A nanobody against the protein component of ribonuclease P

A protein surface built from loops and short stretches of helix poses a mixed problem for a binder. Its exposed backbone groups and polar side chains need new partners when water is displaced, while its nonpolar patches call for a close fit. The site studied here was of this kind, on the ribonuclease P protein component from Pseudomonadota. All structures and outcomes below were computed by a model that predicts protein structure, and none was tested experimentally.

Target sequence: MPFQSAQRLRHKSEFDRVYREARRCGDAYFAIASCNTGRAFPRLGLSIAGRIVGNAVRRNRIKRLIRESFRQHQHELPPVDIVVNARSGARTADNAAIVRSLEKHWRTVIKQCASS

Starting nanobody: EVQLVESGGGVVQPGGSLRLSCAASGFTDDGPYMYWYRQAAGIERELIASIWFSALAGYVDSVKGRFTISRDNSENTMYLQMNSLRAEDTGLYYCAKSGPGQYGPPLNLSNAAYWGQGTLVTVSS

The predicted pose of the binder on its target:
Amino acid sequence: MPFQSAQRLRHKSEFDRVYREARRCGDAYFAIASCNTGRAFPRLGLSIAGRIVGNAVRRNRIKRLIRESFRQHQHELPPVDIVVNARSGARTADNAAIVRSLEKHWRTVIKQCASS
Amino acid sequence: EVQLVESGGGVVQPGGSLRLSCAASGFTDDGPYMYWYRQAAGIERELIASIWFSALAGYVDSVKGRFTISRDNSENTMYLQMNSLRAEDTGLYYCAKSGPGQYGPPLNLSNAAYWGQGTLVTVSS
């Protein structure tokens, strides 16, 4: 299932708005911020620093895992902007641990939006 | 068995209002989203609004502030309240749901969603 360019946050101002207005959750692997937008679909922004997760190869792999997990779960995600930041725990995590962490965070985002 | 039936289309003057309905039946393991799309003559269908359960509504920029999507408590009927209608709102309006294994709002002209037959809205001066 393709990830459309319209579903990506690109500009600093979009990230800044999410951080300012966000509901937050996280673990040792990721920090998640999300906010309502009034758009008809969820969007994803990635803030993954190579220094935090190791190198450019690891950074690109983690970004791919996040994008794939988002694509697989977008049918149930609320129509909010979601920013994913990697934390140092992601540096040494295997792919299964990363995916389990993301799935937990998607459920948290769903719960946060359902309760408001 | 699975059905989406739109109603409420008609002819209206610019600045007027219409309320569309979509009755959904036969769905058992569906996701939380229902959608409205529209199609003008010679153009691909475009997503205009979505609702997540009966809780969070979203819109594309061209209809924001003029259209309101809602869903009843049973979540079997979805509505589109269209106010301040313009000539460019003319088109065939479709109710849609994602099918099993489909993700998110359908991409432009996704052929994997369930669609109604459409209801025609004409805004003429």
């Amino acid at each position: 299932m393709p990830f459309q360019s319209a579903q990506r946050l690109r500009h600093k101002s979009e990230f800044d708005r999410v951080y300012r207005e966000a509901r937050r959750c996280g673990d040792a692997y990721f920090a998640i911020a999300s906010c309502n937008t009034g758009r008809a679909f969820p969007r994803l922004g990635l803030s993954i620093a190579g220094r935090i997760v190791g190198n450019a190869v690891r950074r690109n792999r983690i970004k791919r895992l996040i994008r794939e997990s988002f694509r697989q779960h977008q049918h149930e995600l609320p129509p909010v902007d979601i920013v994913v930041n990697a934390r140092s725990g992601a540096r040494t995590a295997d792919n299964a641990a990363i995916v389990r962490s993301l799935e937990k965070h998607w459920r948290t985002v769903i719960k946060q939006c359902a309760s408001s | 068995e699975v059905q989406l039936v739109e109603s409420g289309g008609g002819v209206v003057q610019p600045g007027g209002s219409l309320r569309l309905s979509c009755a959904a039946s036969g769905f058992t393991d569906d996701g939380p989203y229902m959608y409205w799309y529209r199609q003008a003559a010679g153009i691909e269908r475009e997503l205009i609004a979505s609702i997540w359960f009966s809780a969070l509504a979203g819109y594309v920029d061209s209809v924001k502030g003029r259209f309101t999507i809602s869903r009843d408590n049973s979540e079997n009927t979805m509505y589109l309240q269209m106010n301040s209608l313009r000539a460019e709102d003319t088109g065939l309006y479709y109710c849609a749901k994602s099918g099993p294994g489909q993700y998110g709002p359908p991409l432009n002209l996704s052929n994997a969603a369930y669609w109604g037959q459409g209801t025609l809205v004409t805004v003429s001066s």

Residues are numbered sequentially along each chain, not by an antibody scheme. At the start, binder W52 in CDR2 lay against target L77, P78, P79, I110, C113 and A114 and hydrogen bonded to the backbone of E76. Binder P32, Y33 and L56 also met this region, while binder S50 and Y59 formed hydrogen bonds to the backbone of a second target loop, at A40 and G38 respectively. Each variant was made from the current lead, the best design up to that point, and ranked against it.

The first swap, Y103K, replaced a CDR3 tyrosine that rested on target M1, R71, Q72 and H75. The variant ranked better and became the current lead. The lysine only grazed H75, so the contacts did not explain the gain.

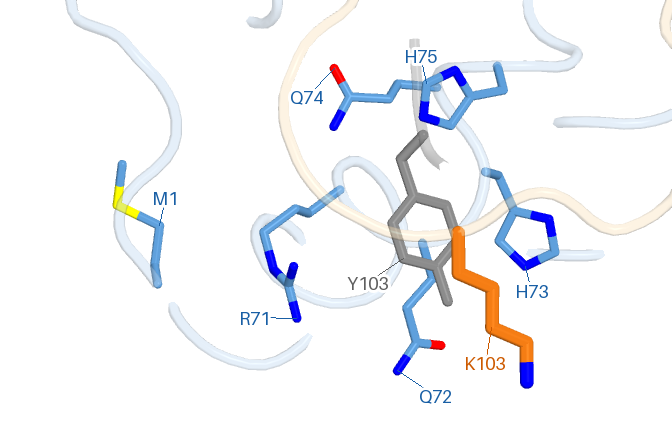
Y103K near target M1, R71, Q72 and H75, with the old side chain in gray, the new one in orange and target residues in blue. Each close-up shows one of several predicted models, with close polar atoms joined by dashes; a bond that most other predictions lack is treated as absent in the text.

L56I/G58N altered CDR2, where L56 lay against target P79 and C113 and G58 skimmed target G38, R39 and A40. This pair ranked worse. The isoleucine kept the leucine's partners, and the asparagine met G38 and R39, hydrogen bonding to the R39 backbone. However, binder S50 lost its bond to target A40, and binder L47 and Y33 lost contact with A40 and H75 respectively. A side chain at 58 may have displaced the target loop, although the two swaps were not tested separately.

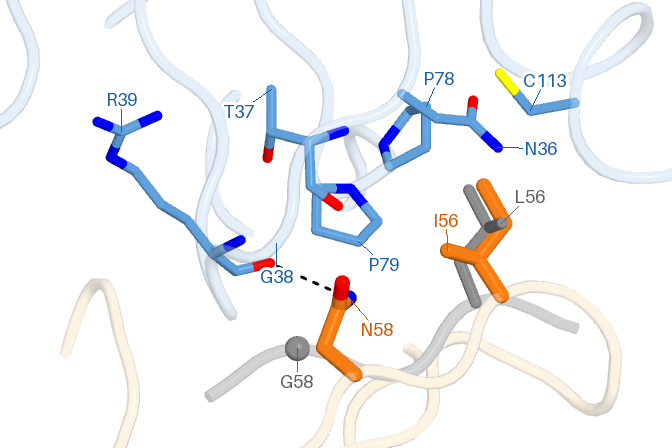
L56I/G58N with target G38, R39, P79 and C113.

N108D put a negative charge at a CDR3 position that had no lasting contact with the target. The ranking hardly moved, and the swap was not kept. The aspartate brushed target Q4 and binder P105 gained contact with target Q7, apparently to little effect.

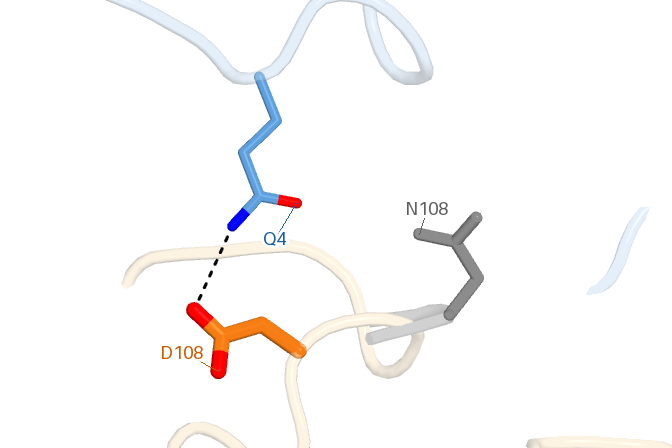
N108D near target Q4, with the old binder laid onto the new pose.

S98R replaced a CDR3 serine that likewise had no steady partner. It ranked better and joined Y103K in the current lead. The arginine lay against target H75, and binder K103 now settled on target Q72, hydrogen bonding to it and, through its own backbone, to Q74. The longer side chain may have helped both by reaching the histidine and by positioning the rest of CDR3.

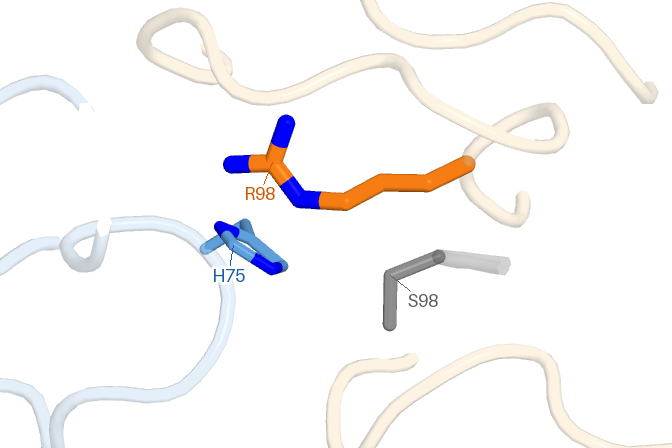
S98R beside target H75.

K103G removed the lysine side chain, which now touched target Q72 and H75. The result was a worse ranking. Glycine made only a glancing contact with target Q74, and the hydrogen bonds were gone. Lost contact, a more flexible loop or both could have been responsible.

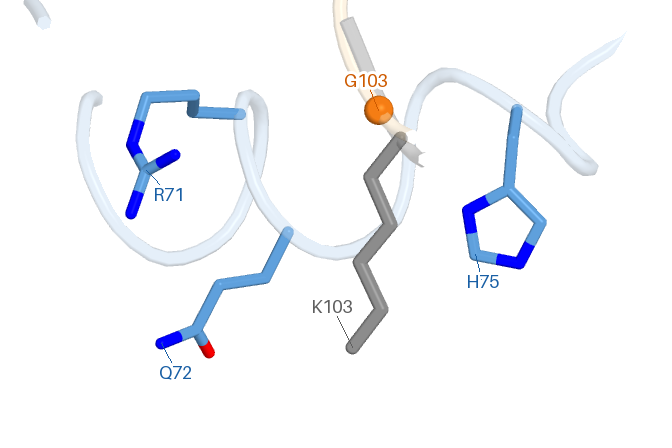
K103G with target R71, Q72 and H75.

K103Y exchanged the same lysine, with its links to target Q72, Q74 and H75, for the original tyrosine. This variant ranked worse than the current lead. The ring touched only H75. Lysine was thus preferred to tyrosine with either serine or arginine at binder position 98, perhaps because a flexible, charged chain suited this glutamine-rich surface better than a rigid ring.

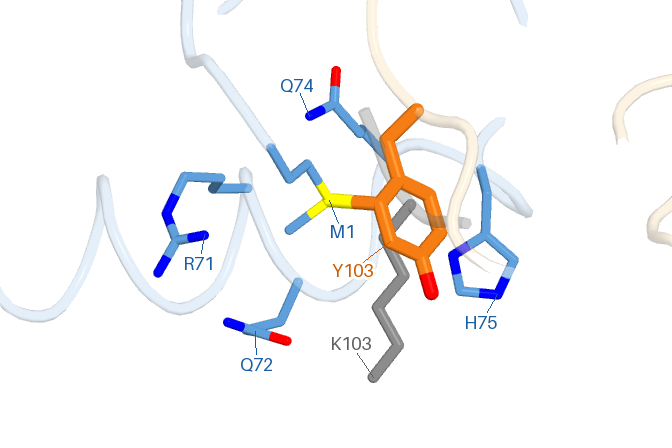
K103Y with target Q72, Q74 and H75 among the residues shown.

Y59I/R98L changed the tyrosine whose backbone bonded to that of target G38, along with the arginine on target H75. Together the swaps ranked worse. I59 kept the backbone bond and L98 still touched H75, but the contacts of CDR3 shifted. Binder K103 traded its bonds to Q72 and Q74 for a backbone bond with H75, and binder P105 left target Q7. That pattern suggested a cost from losing the arginine, though Y59I could also have contributed.

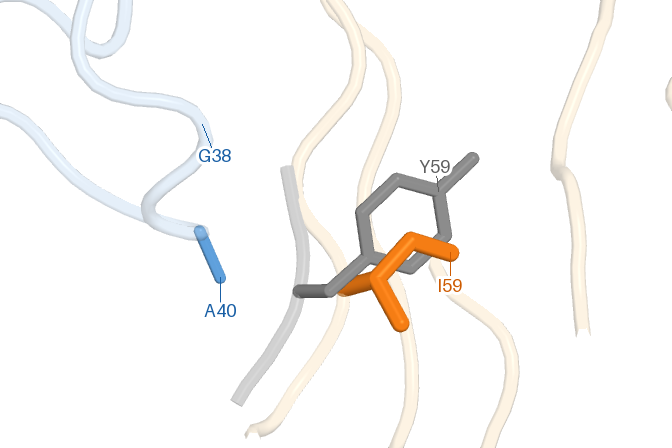
The Y59I swap with target G38 and A40.

P106F placed an aromatic ring where a CDR3 proline leaned on target F41. It ranked level with the current lead, which kept its proline. The phenylalanine also met F41, so pairing two aromatic rings seemed to offer no advantage here.

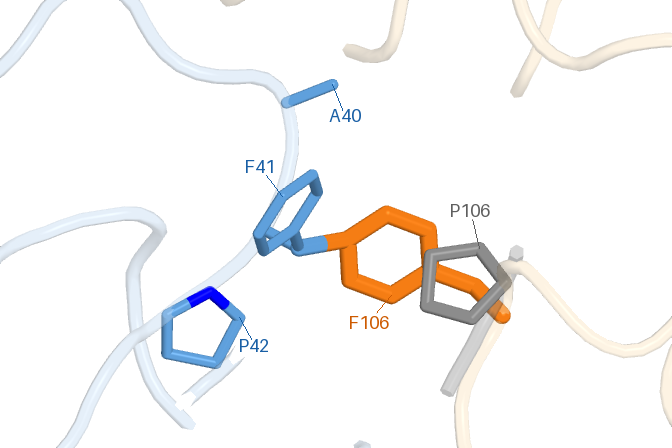
P106F beside target A40, F41 and P42.

G58L added a branched, nonpolar side chain where glycine lightly touched target G38, R39 and A40. The variant ranked far worse. Leucine pressed on those residues and on target P79, but binder S50 lost both its contact and its hydrogen bond with A40, and binder Y59 lost its backbone bond with G38. The added bulk probably acted as a wedge, holding CDR2 too far from the target backbone for those bonds to form.

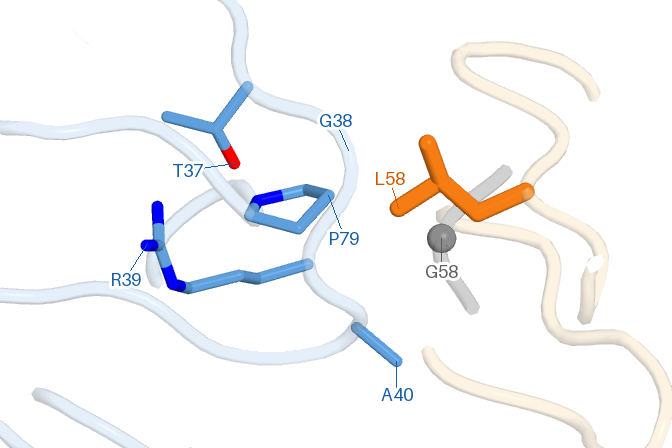
G58L with target T37, G38, R39, A40 and P79.

R98G/K103N removed two positive charges, the arginine on target H75 and the lysine that engaged Q72, Q74 and H75. A worse ranking followed. G98 had no stable contact, whereas N103 touched Q72, kept the backbone bond to Q74 and hydrogen bonded to H75. These polar contacts evidently did not make up for what was removed, but the cost could not be assigned to either swap alone.

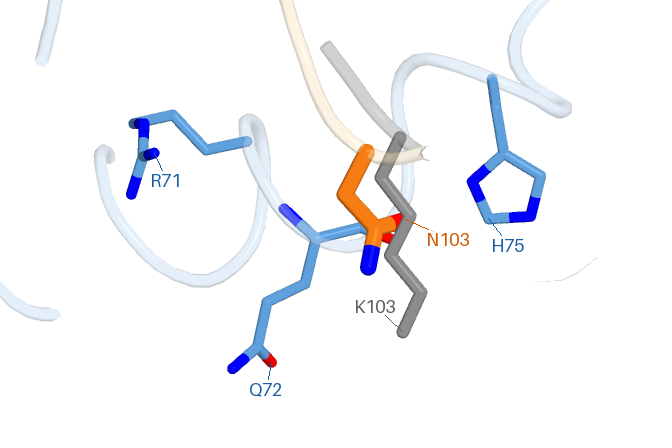
The K103N swap with target R71, Q72 and H75.

G58E introduced an acid at the glycine bordering target G38, R39 and A40. It ranked far worse. Glutamate lay against G38 and R39, and as with leucine, binder S50 parted from A40 and binder Y59 lost its bond to G38. Any attraction to the positive R39 was insufficient. Since amide, nonpolar and acidic side chains at 58 all came with loss of the S50 bond, lack of room was the likely common cause.

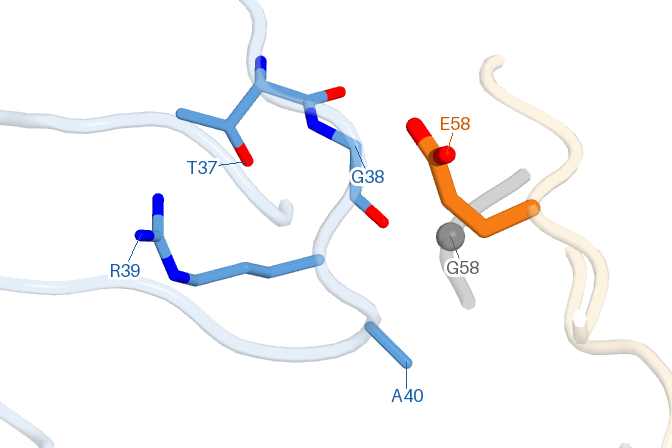
G58E beside target T37, G38, R39 and A40.

Y33L replaced the CDR1 tyrosine that contacted target H75, L77 and P79 and hydrogen bonded to the L77 backbone. The design ranked far worse for it. Leucine retained only the H75 contact. Binder K103 also lost its bonds to target Q72 and Q74, and binder P105 moved from target Q7 to Q74. The tyrosine probably served as an anchor, offering a broad ring and a hydroxyl group that leucine could not supply.

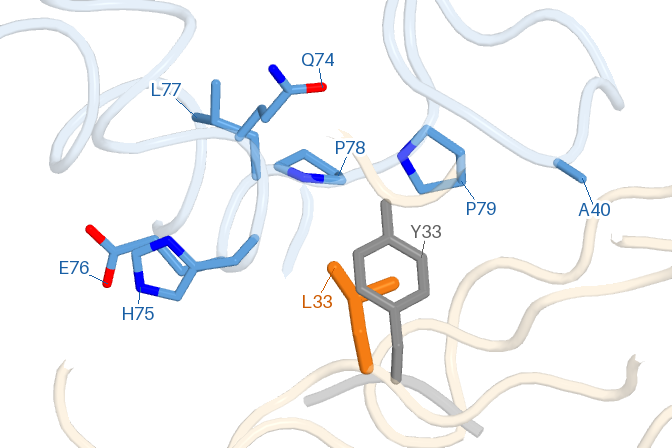
Y33L with target A40 and the stretch from Q74 to P79.

G104T gave a branched side chain to a CDR3 glycine that just reached target Q74. This one ranked worse. Threonine found no steady partner, binder K103 lost its bonds to Q72 and Q74, and binder P106 came away from target F41. Glycine permits backbone angles that are unfavorable for threonine, so the swap may have reshaped the loop.

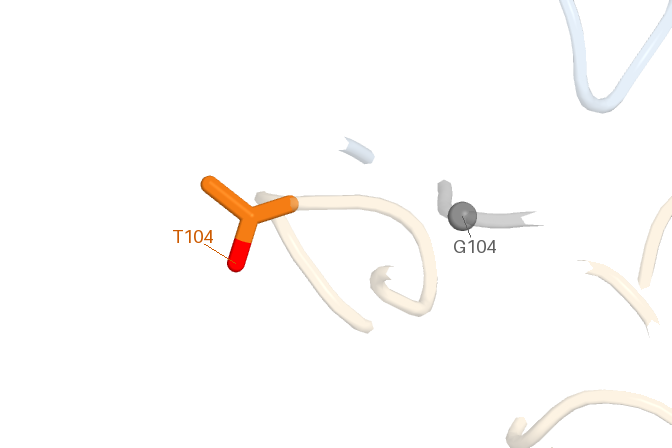
G104T with the old binder laid onto the new pose and no target residue near enough to draw.

L107P put proline in place of a CDR3 leucine that rested on target F41. The ranking was essentially unchanged, and the current lead stood. Proline made no lasting contact, and binder K103 lost its hold on target Q72 and its bond to Q74. The contacts did not explain this tolerance, which cautioned against blaming the earlier setbacks on the K103 bonds alone.

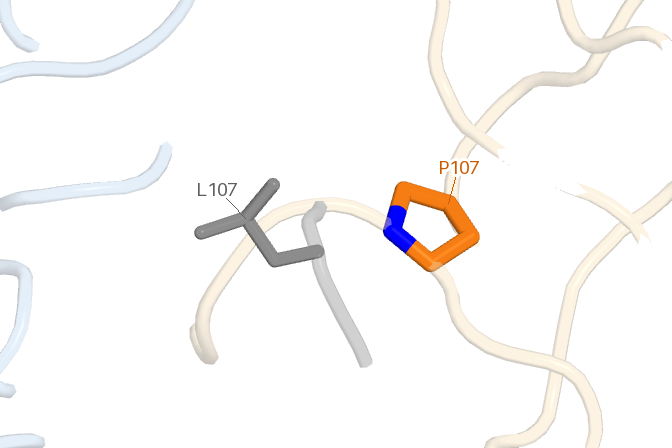
L107P with the old binder overlaid on the new pose and no target residue within drawing range.

L107Y/A112L changed that same leucine on target F41, together with a CDR3 alanine that had no steady target contact. The pair ranked better and was carried forward. Y107 kept F41 and extended to target A6 and Q7, while L112 remained without a partner and binder K103 lost its backbone bond to target Q74. The tyrosine's reach from the F41 loop to the N-terminal helix was a plausible source of the gain, but an indirect effect of A112L could not be excluded.

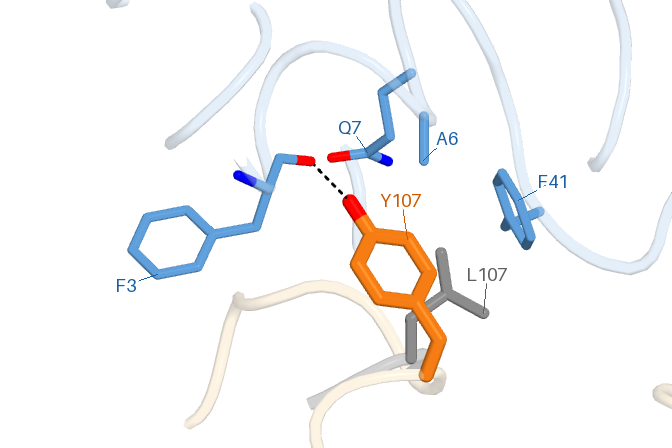
The L107Y swap with target F3, A6, Q7 and F41.

The best design overall therefore carried S98R/Y103K/L107Y/A112L. It ranked far better than the start, and its interface was predicted with confidence.

Final nanobody: EVQLVESGGGVVQPGGSLRLSCAASGFTDDGPYMYWYRQAAGIERELIASIWFSALAGYVDSVKGRFTISRDNSENTMYLQMNSLRAEDTGLYYCAKRGPGQKGPPYNLSNLAYWGQGTLVTVSS

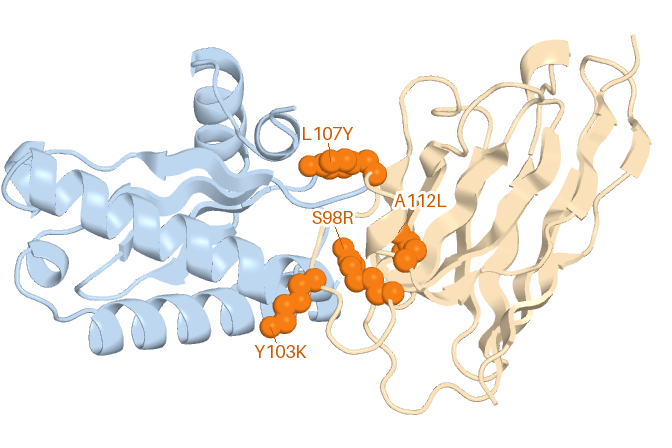
The whole final complex, with the target in pale blue, the binder in pale orange and the side chains that differ from the start as orange spheres.

Against this target, the predictions favored a binder with aromatic side chains at 33 and 52, covering the target loop around L77 and P79 and hydrogen bonding to its backbone, flanked by binder P32 and L56. Replacing Y33 with leucine was very costly, while the role of W52 was inferred from its contacts alone. They also favored glycine at binder position 58, which appeared to let S50 and Y59 bond to the target backbone at A40 and G38.

In CDR3, the preferred residues were arginine at 98 against target H75, lysine at 103 near target Q72, glycine at 104, and tyrosine at 107 across target A6, Q7 and F41, the last tested only alongside leucine at 112. Binder positions 106 and 108 tolerated the swaps tried. The changes to avoid were added bulk at the glycines 58 and 104, loss of the tyrosine at 33, and glycine or tyrosine at 103. At 58 especially, new side-chain contacts were a poor predicted trade for hydrogen bonds to the target's backbone.